The target is the Photosystem I assembly protein BtpA from Thermoproteota, and the binder is a nanobody; both chains are numbered sequentially.

Target sequence: MRELLAIEGKPVIGVVHLPPLPGSPRFSGNLEDVIERAVSDAKALEEGGVDAVIVENYGDAPFAVRVREPETIAAMTVVVREVVRSVSIPVGVSLLRNSGPEAVAVAYASGAAFIRVNALCEARVAPEGILEPVAREVELKRRLLGWKGLVLADIDVKHSLPLGEGYNPRLAAREVLHRCKPDALVVTGARTGEAPEPGYVAVIREAVPHAKLLLGSGVTPDNIRLYWRLVDGFIVGSYFKKDGVTTNPVDPQRVERLMRIVERLRQG
Starting binder sequence: EVQLVESGGGLVQTGDSLRLSCAASGSIFDNKLFAWFRQAPGKQRELVARVNSVGKTVYADFAKVRFTISRDTAKQTVYLQMSSLRPEDTAVYYCAVFIGPYIYWGQGTQVTVSS

The two are predicted to dock like this:
């Protein structure tokens, strides 16, 4: 018998931040180096005790709103597949900036368990342009391919502003869950490496007490306790990198340090 | 075909120890995340412990001190060593493996702890 994966046990998801992929502005011409880096980082995250990893095309900045290049999608699929084959824990796909439908295709072909979508069910103004909601196309792709993995949806996503005035995080959280039915909401601070204010997270938690919430940026050993009772899990990127620099390789000692704190918090 | 076969359950007394085994079909064992779950009558299924391919483990609070999950790659088997058993440990215990977006379950093995 089989069942779909669920978010349980306050998972910590480590981020594999890729160097530039083929078809992106800064690609250096060597896909094998991208694969090697991705596999090395994923193994270090698993060795340090994270519960899952997510592979993200972070090096493709400046990003398109939607990835159009077949070579980028193909390369991402190969990279994610090699990560899936290299670790035992669930692997996810994040295709920046808002390539949710394309991430479904990559996840299906590679054997990934989940995707993260920055604007699944919201319209945002961002450096890449207007991020339009992709929930309908994501659902159509999921049905087309029979892919049944988890969809993690950011709300009020970092590196963006609301389209319009008077953004109401309580209403936004409820509407995203009701209209688009992601498996979890992801809450971030204003930019990469920055945690949201705990009070802001608490407002969202109160509005959607039964939903799965993930903290999606800025988690460190020093601040994780502030969020422990507010969220159902964590996506950790920058802290796990050498010297806390997002583009550096994963530092196994930093992974172990945070995971020891997580273990103690799980105990009570 | 994914197949998990649990064994080692039974009736024991409070304070006893018991070792559960989960035999996995050979092609699915390598490089996979395994877990034990349990379900008491009328309760939701809950995580007991999980172990990844490099031996890192996560335990539920009730299991942390008294239970040990381990894996033996040569035998393609995952174990749950349970000690100091209590009546509240009475449940069906399930082995599970994580593959892509799915969790695959064994048939379960009954553990009953009498006072």

All the structures here, and all the effects on binding, are computed estimates that no experiment has tested.

Trial 1 introduced S53A/I103L into the starting design. The pair was predicted to bind better and became the best design so far. S53, in CDR2, had hydrogen-bonded to the target's E46 and S88. A53 kept only the hydrogen bond from its backbone to S88. In CDR3, I103 had made slight contact with the target's E3 and L4, while L103 rested firmly against E3. Nearby, F98 gained contact with I89 and P90. The added nonpolar contact may have outweighed the lost hydrogen bonds, but the two mutations were not tested separately.

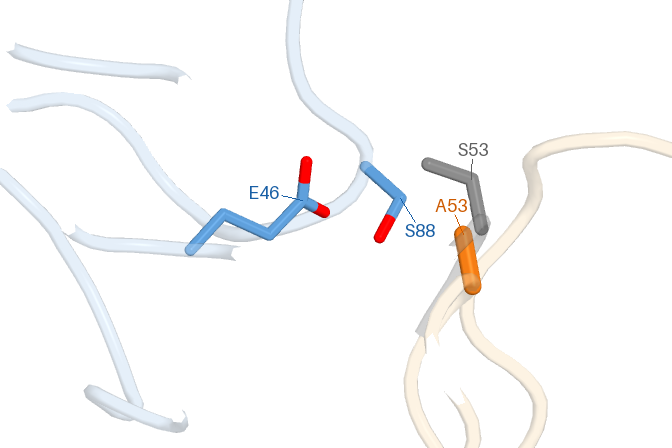
Close-up of S53A, with the old side chain in gray, the new one in orange and the target's E46 and S88 in blue. Only one of the repeated predictions is pictured each time, with dashes for its possible hydrogen bonds; a bond that most other predictions lack is treated as absent in the text.

Trial 2 tested R50K/P101K on that design. It strongly underperformed the best design so far in silico, and neither mutation was kept. R50, in CDR2, had formed a salt bridge with the target's D51 and a hydrogen bond to the backbone of L5. P101, in CDR3, had sat against G111 and A113. The model gave no reliable placement for the variant, so its new contacts can't be read. Lysine keeps the positive charge at 50, but at 101 it would bring a long, charged chain to a spot lined by small, uncharged residues, which may have hurt.

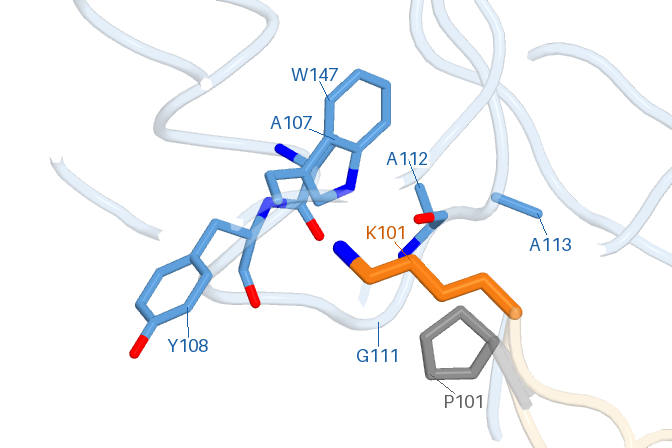
Close-up of P101K, the variant laid onto the earlier design's pose, with the target's G111, A113 and W147 among the residues drawn.

Trial 3 combined K32R/L33V/F98L. It was predicted to diminish binding, so the best design so far stayed in place. L33, in CDR1, had touched the target's L5, S88 and I89; V33 lost L5. F98 had covered E3, L5, I89 and P90, whereas L98 kept only P90. K32 hardly met the target in either form. The pose also shifted, and R50 no longer lay against D51, though N31 gained a hydrogen bond to the backbone of R85. The smaller side chains at 33 and 98 probably buried less nonpolar surface.

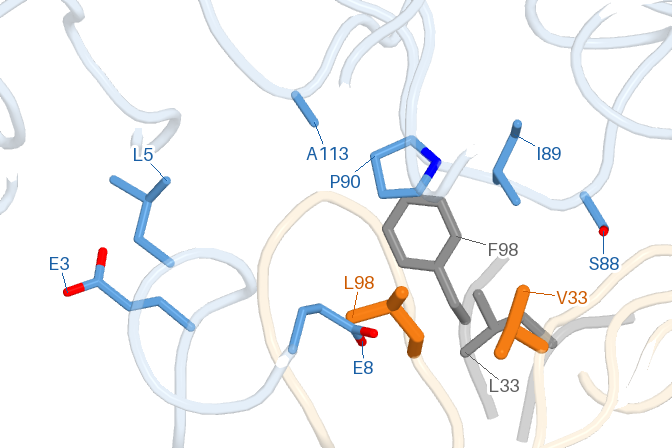
Close-up of F98L and L33V, with the target's L5, S88, I89 and P90 among the residues drawn.

Trial 4 brought in R50Q/V54Q, which was predicted to bind far worse and was dropped. Before the change, R50 paired with the target's D51, and V54, also in CDR2, lay against E46 and E47. No dependable pose came out for the double mutant. Glutamine is polar but uncharged, so it could not replace the salt bridge to D51, a likely part of the loss. The share due to V54Q is unknown.

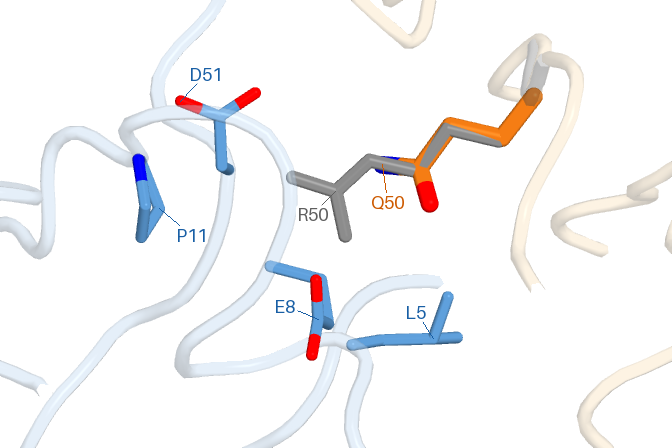
Close-up of R50Q, the variant laid onto the earlier design's pose, with the target's L5 and D51 among the residues drawn.

Trial 5 paired V54R/K56L. In silico it underperformed the best design so far, which remained unchanged. R54 did form a salt bridge with the target's E47. K56, however, had held a salt bridge with E263 and contact with G49, and L56 only grazed both residues. L33 also lost its contact with S88, as did the backbone of A53, while L103 gained L5. Leucine has no charge to offer E263, so one salt bridge was probably traded for another while other contacts slipped away.

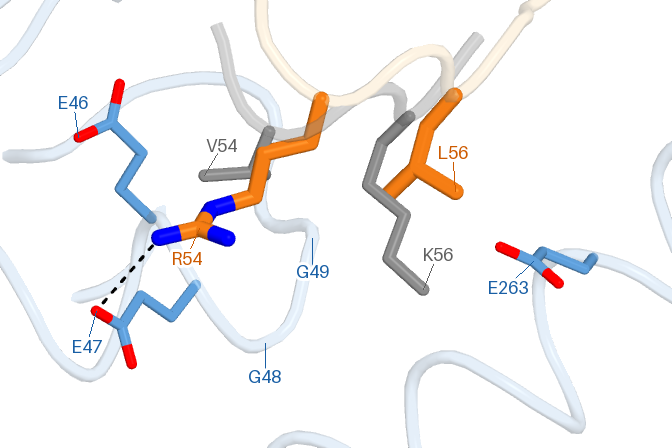
Close-up of K56L and V54R, with the target's E46, E47, G49 and E263 among the residues drawn.

Trial 6 made three CDR2 changes at once, R50Y/K56A/V58K. The prediction was much weaker binding, and all three were discarded. They replaced the arginine paired with the target's D51, the lysine paired with E263, and a valine resting on G9 and R266. The model could not place the variant with confidence. K58 would put a positive charge near R266, where repulsion is likely, though the trial cannot say which mutation did the most harm.

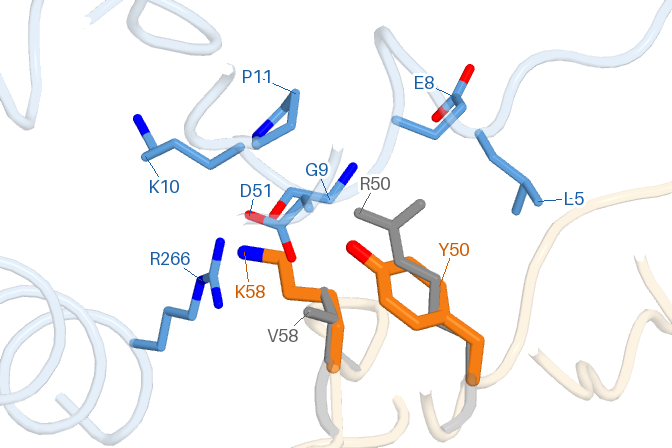
Close-up of R50Y and V58K, the variant laid onto the earlier design's pose, with the target's G9, D51 and R266 among the residues drawn.

Trial 7 carried R50S/V54P/V58F and was also predicted to bind far worse, leaving the best design so far as it was. The original residues were R50 at the target's D51, V54 beside E46 and E47, and V58 against G9 and R266. Again no trustworthy pose emerged. Serine is short and uncharged, so losing the partner of D51 is a reasonable suspect, but V54P and V58F can't be cleared.

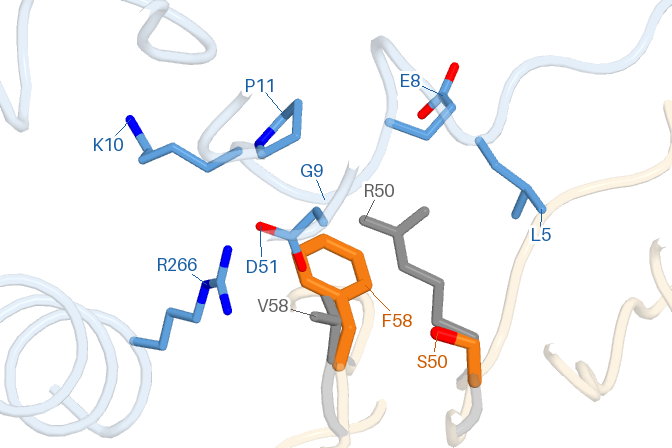
Close-up of R50S and V58F, the variant laid onto the earlier design's pose, with the target's G9, D51 and R266 among the residues drawn.

Trial 8 joined N52L/T57V/F98G. It fell far short of the best design so far in silico and was not kept. N52 and T57, both in CDR2, had made only light contact with the target, N52 near E46, V50, S88 and I89, and T57 near R266. F98 had the larger role, against E3, L5, I89 and P90. The variant's pose was too uncertain to interpret. Glycine has no side chain to cover that nonpolar patch, which may explain much of the drop.

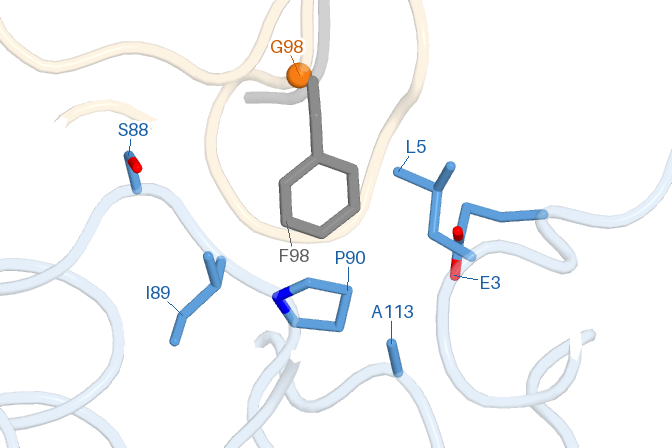
Close-up of F98G, the variant laid onto the earlier design's pose, with the target's L5, I89 and P90 among the residues drawn.

Trial 9 put in K32D/N52D, which was predicted to bind worse and went no further. K32 had brushed the target's S88, while D32 had no lasting contact. N52 had lain lightly near E46, V50, S88 and I89; D52 instead skimmed V84 and V87, because the whole binder adopted a different pose. A negative charge at 52 would have sat poorly near E46, which may have favored the move.

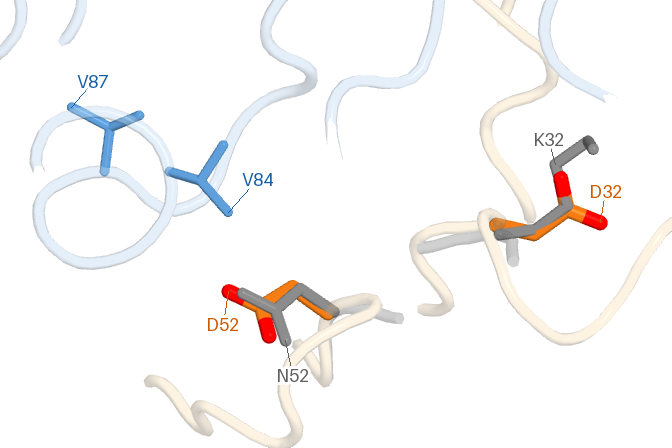
Close-up of N52D and K32D, the old binder laid onto the new pose, with the target's V84 and V87 drawn.

Trial 10 tried I28V/Y102N. It outperformed the best design so far in silico, and both mutations were carried forward. Neither position, 28 in CDR1 or 102 in CDR3, had steady contact with the target before or after. The changes appeared elsewhere: L33 and F98 both reached the target's L4, the framework residue F37 met E3, and F98 let go of E3. The contacts don't show how the two mutations would cause this.

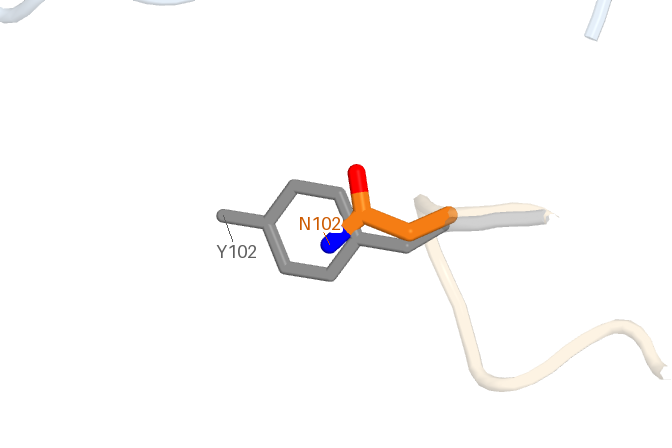
Close-up of Y102N, with no target residue close enough to be drawn.

Trial 11 added N52T/A53S/K56H, all in CDR2. The set was predicted to boost binding and became the best design so far. T52 settled against the target's I89, which N52 had only skimmed. S53 kept the backbone hydrogen bond to S88 and added one from its side chain. H56 stayed on G49, as K56 had, and formed a hydrogen bond to the backbone of E47. In exchange, R50 lost some contact with D51, and V54 lost E47. Threonine, less polar than asparagine, probably suits I89 better, but credit belongs to the trio.

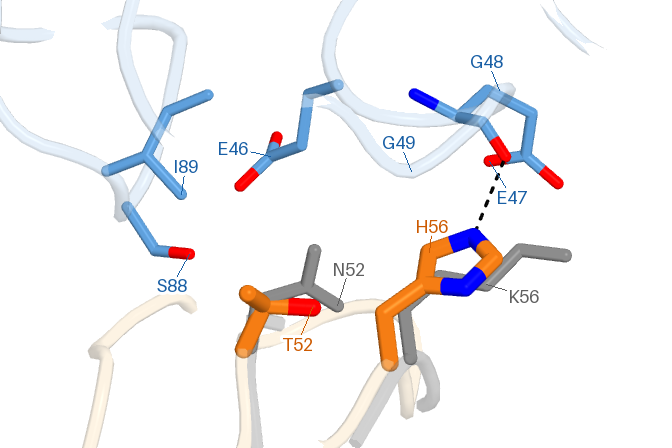
Close-up of K56H and N52T, with the target's E47, G49, S88 and I89 among the residues drawn.

Trial 12 swapped in T52S/S53Y. Predicted binding dropped sharply, and the best design so far was retained. S52 made only faint contact with the target's E46, S88 and I89. Y53 kept its backbone hydrogen bond to S88 but lost the one from the side chain, while R50 gained a hydrogen bond to the backbone of D51. Tyrosine's bulk may be awkward beside S88, though the contact changes look small for so large a drop.

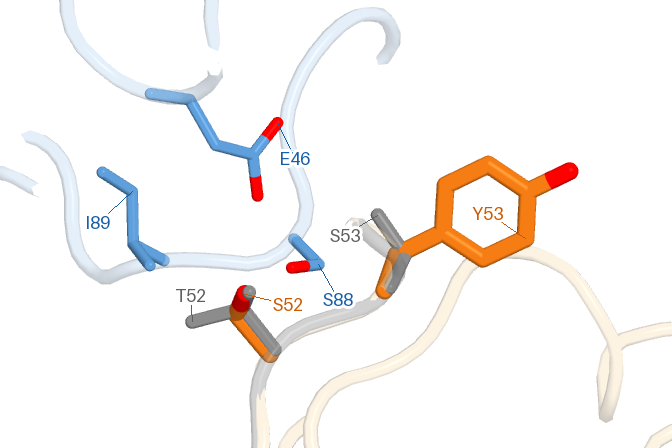
Close-up of S53Y and T52S, with the target's E46, S88 and I89 drawn.

Trial 13 tested F98V/P101I, which underperformed in silico and was set aside. F98 had covered the target's M1, L4, I89 and P90; V98 merely grazed M1 and L4. I101 gave up G111, kept A113 and reached W147 and K148. D61 also picked up contact with E8, including a backbone hydrogen bond. Valine is smaller than phenylalanine and has no aromatic ring, so the lost coverage at 98 probably outweighed these gains.

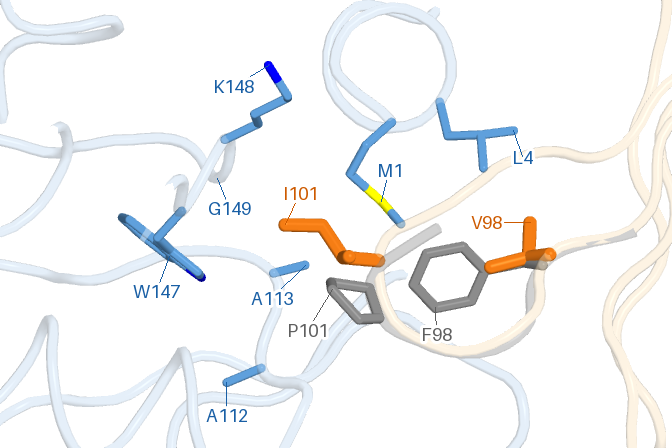
Close-up of P101I and F98V, with the target's M1, L4, A113, W147 and K148 among the residues drawn.

Trial 14 introduced V58A/G100R. It was predicted to bind far worse, and neither mutation was adopted. V58 had sat loosely near the target's D51 and R266, while A58 leaned on I7. G100, in CDR3, had just met G111; R100 lay against V84 instead. A charged arginine gains little from a nonpolar valine, which may be part of the problem, but the contacts don't account for the full size of the loss.

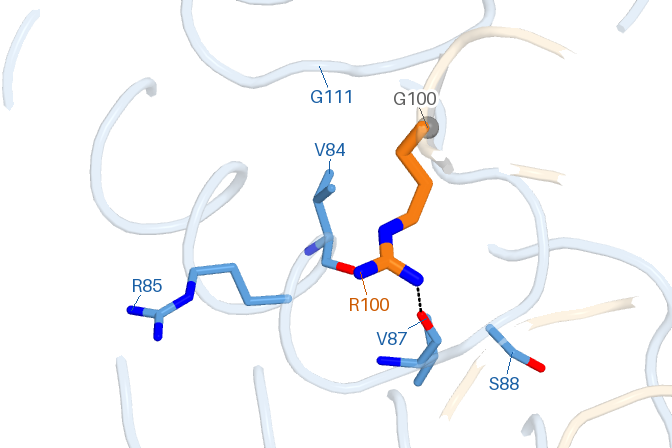
Close-up of G100R, with the target's V84, S88 and G111 among the residues drawn.

Trial 15 combined K32S/V58D. The prediction was again far weaker binding, so the best design so far stood. K32 had scarcely met the target's S88, and V58 had lain loosely near D51 and R266. The variant had no reliable pose. D58 might attract R266, but it would also place a second negative charge near D51, and that repulsion may have mattered.

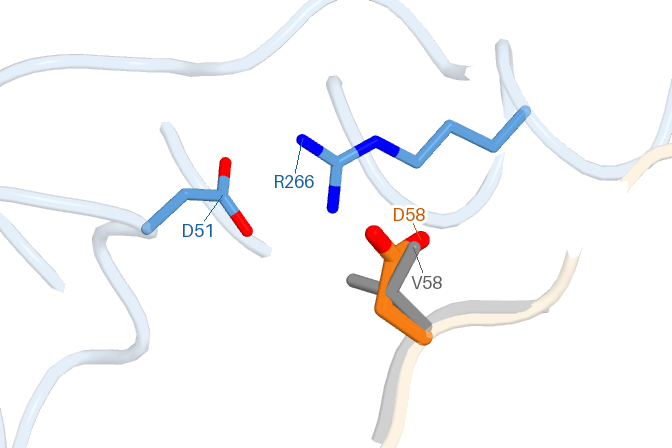
Close-up of V58D, the variant laid onto the earlier design's pose, with the target's D51 and R266 drawn.

The best design overall was the one from trial 11, predicted to bind far better than the starting design. It differs from the start by I28V/N52T/K56H/Y102N/I103L, with position 53 back to serine.

Final binder sequence: EVQLVESGGGLVQTGDSLRLSCAASGSVFDNKLFAWFRQAPGKQRELVARVTSVGHTVYADFAKVRFTISRDTAKQTVYLQMSSLRPEDTAVYYCAVFIGPNLYWGQGTQVTVSS

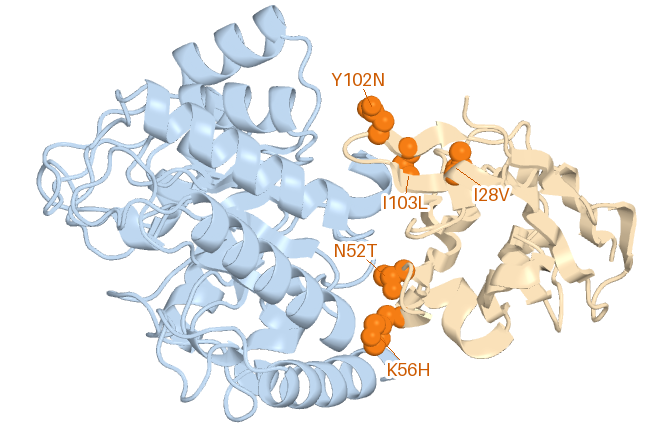
The whole final complex, with the target in pale blue, the binder in pale orange and the side chains that differ from the start as orange spheres.

For this target, the predictions favor a nonpolar CDR3 centered on F98, which covers M1, L4, I89 and P90. Leucine, glycine and valine there all came with weaker predicted binding. L33 and L103 add nonpolar contact at L4, and P101 fits beside G111 and A113, where lysine and isoleucine both appeared in losing sets. In CDR2, the predictions favor arginine at 50 to pair with D51; lysine, glutamine, tyrosine and serine all fell in trials that did far worse. Threonine suits 52, next to I89. Position 53 wants something small: alanine and serine both appeared in improved designs, tyrosine in a poor one. Histidine works at 56, where leucine and alanine did not help. Valine is the safer choice at 54 and 58, since every replacement tried there was in a losing set. What to avoid is trimming F98, removing the charge at 50, or adding bulk at 53. Most of these mutations were tested in groups, so each lesson about a single position remains tentative, and the benefit of I28V/Y102N is unexplained.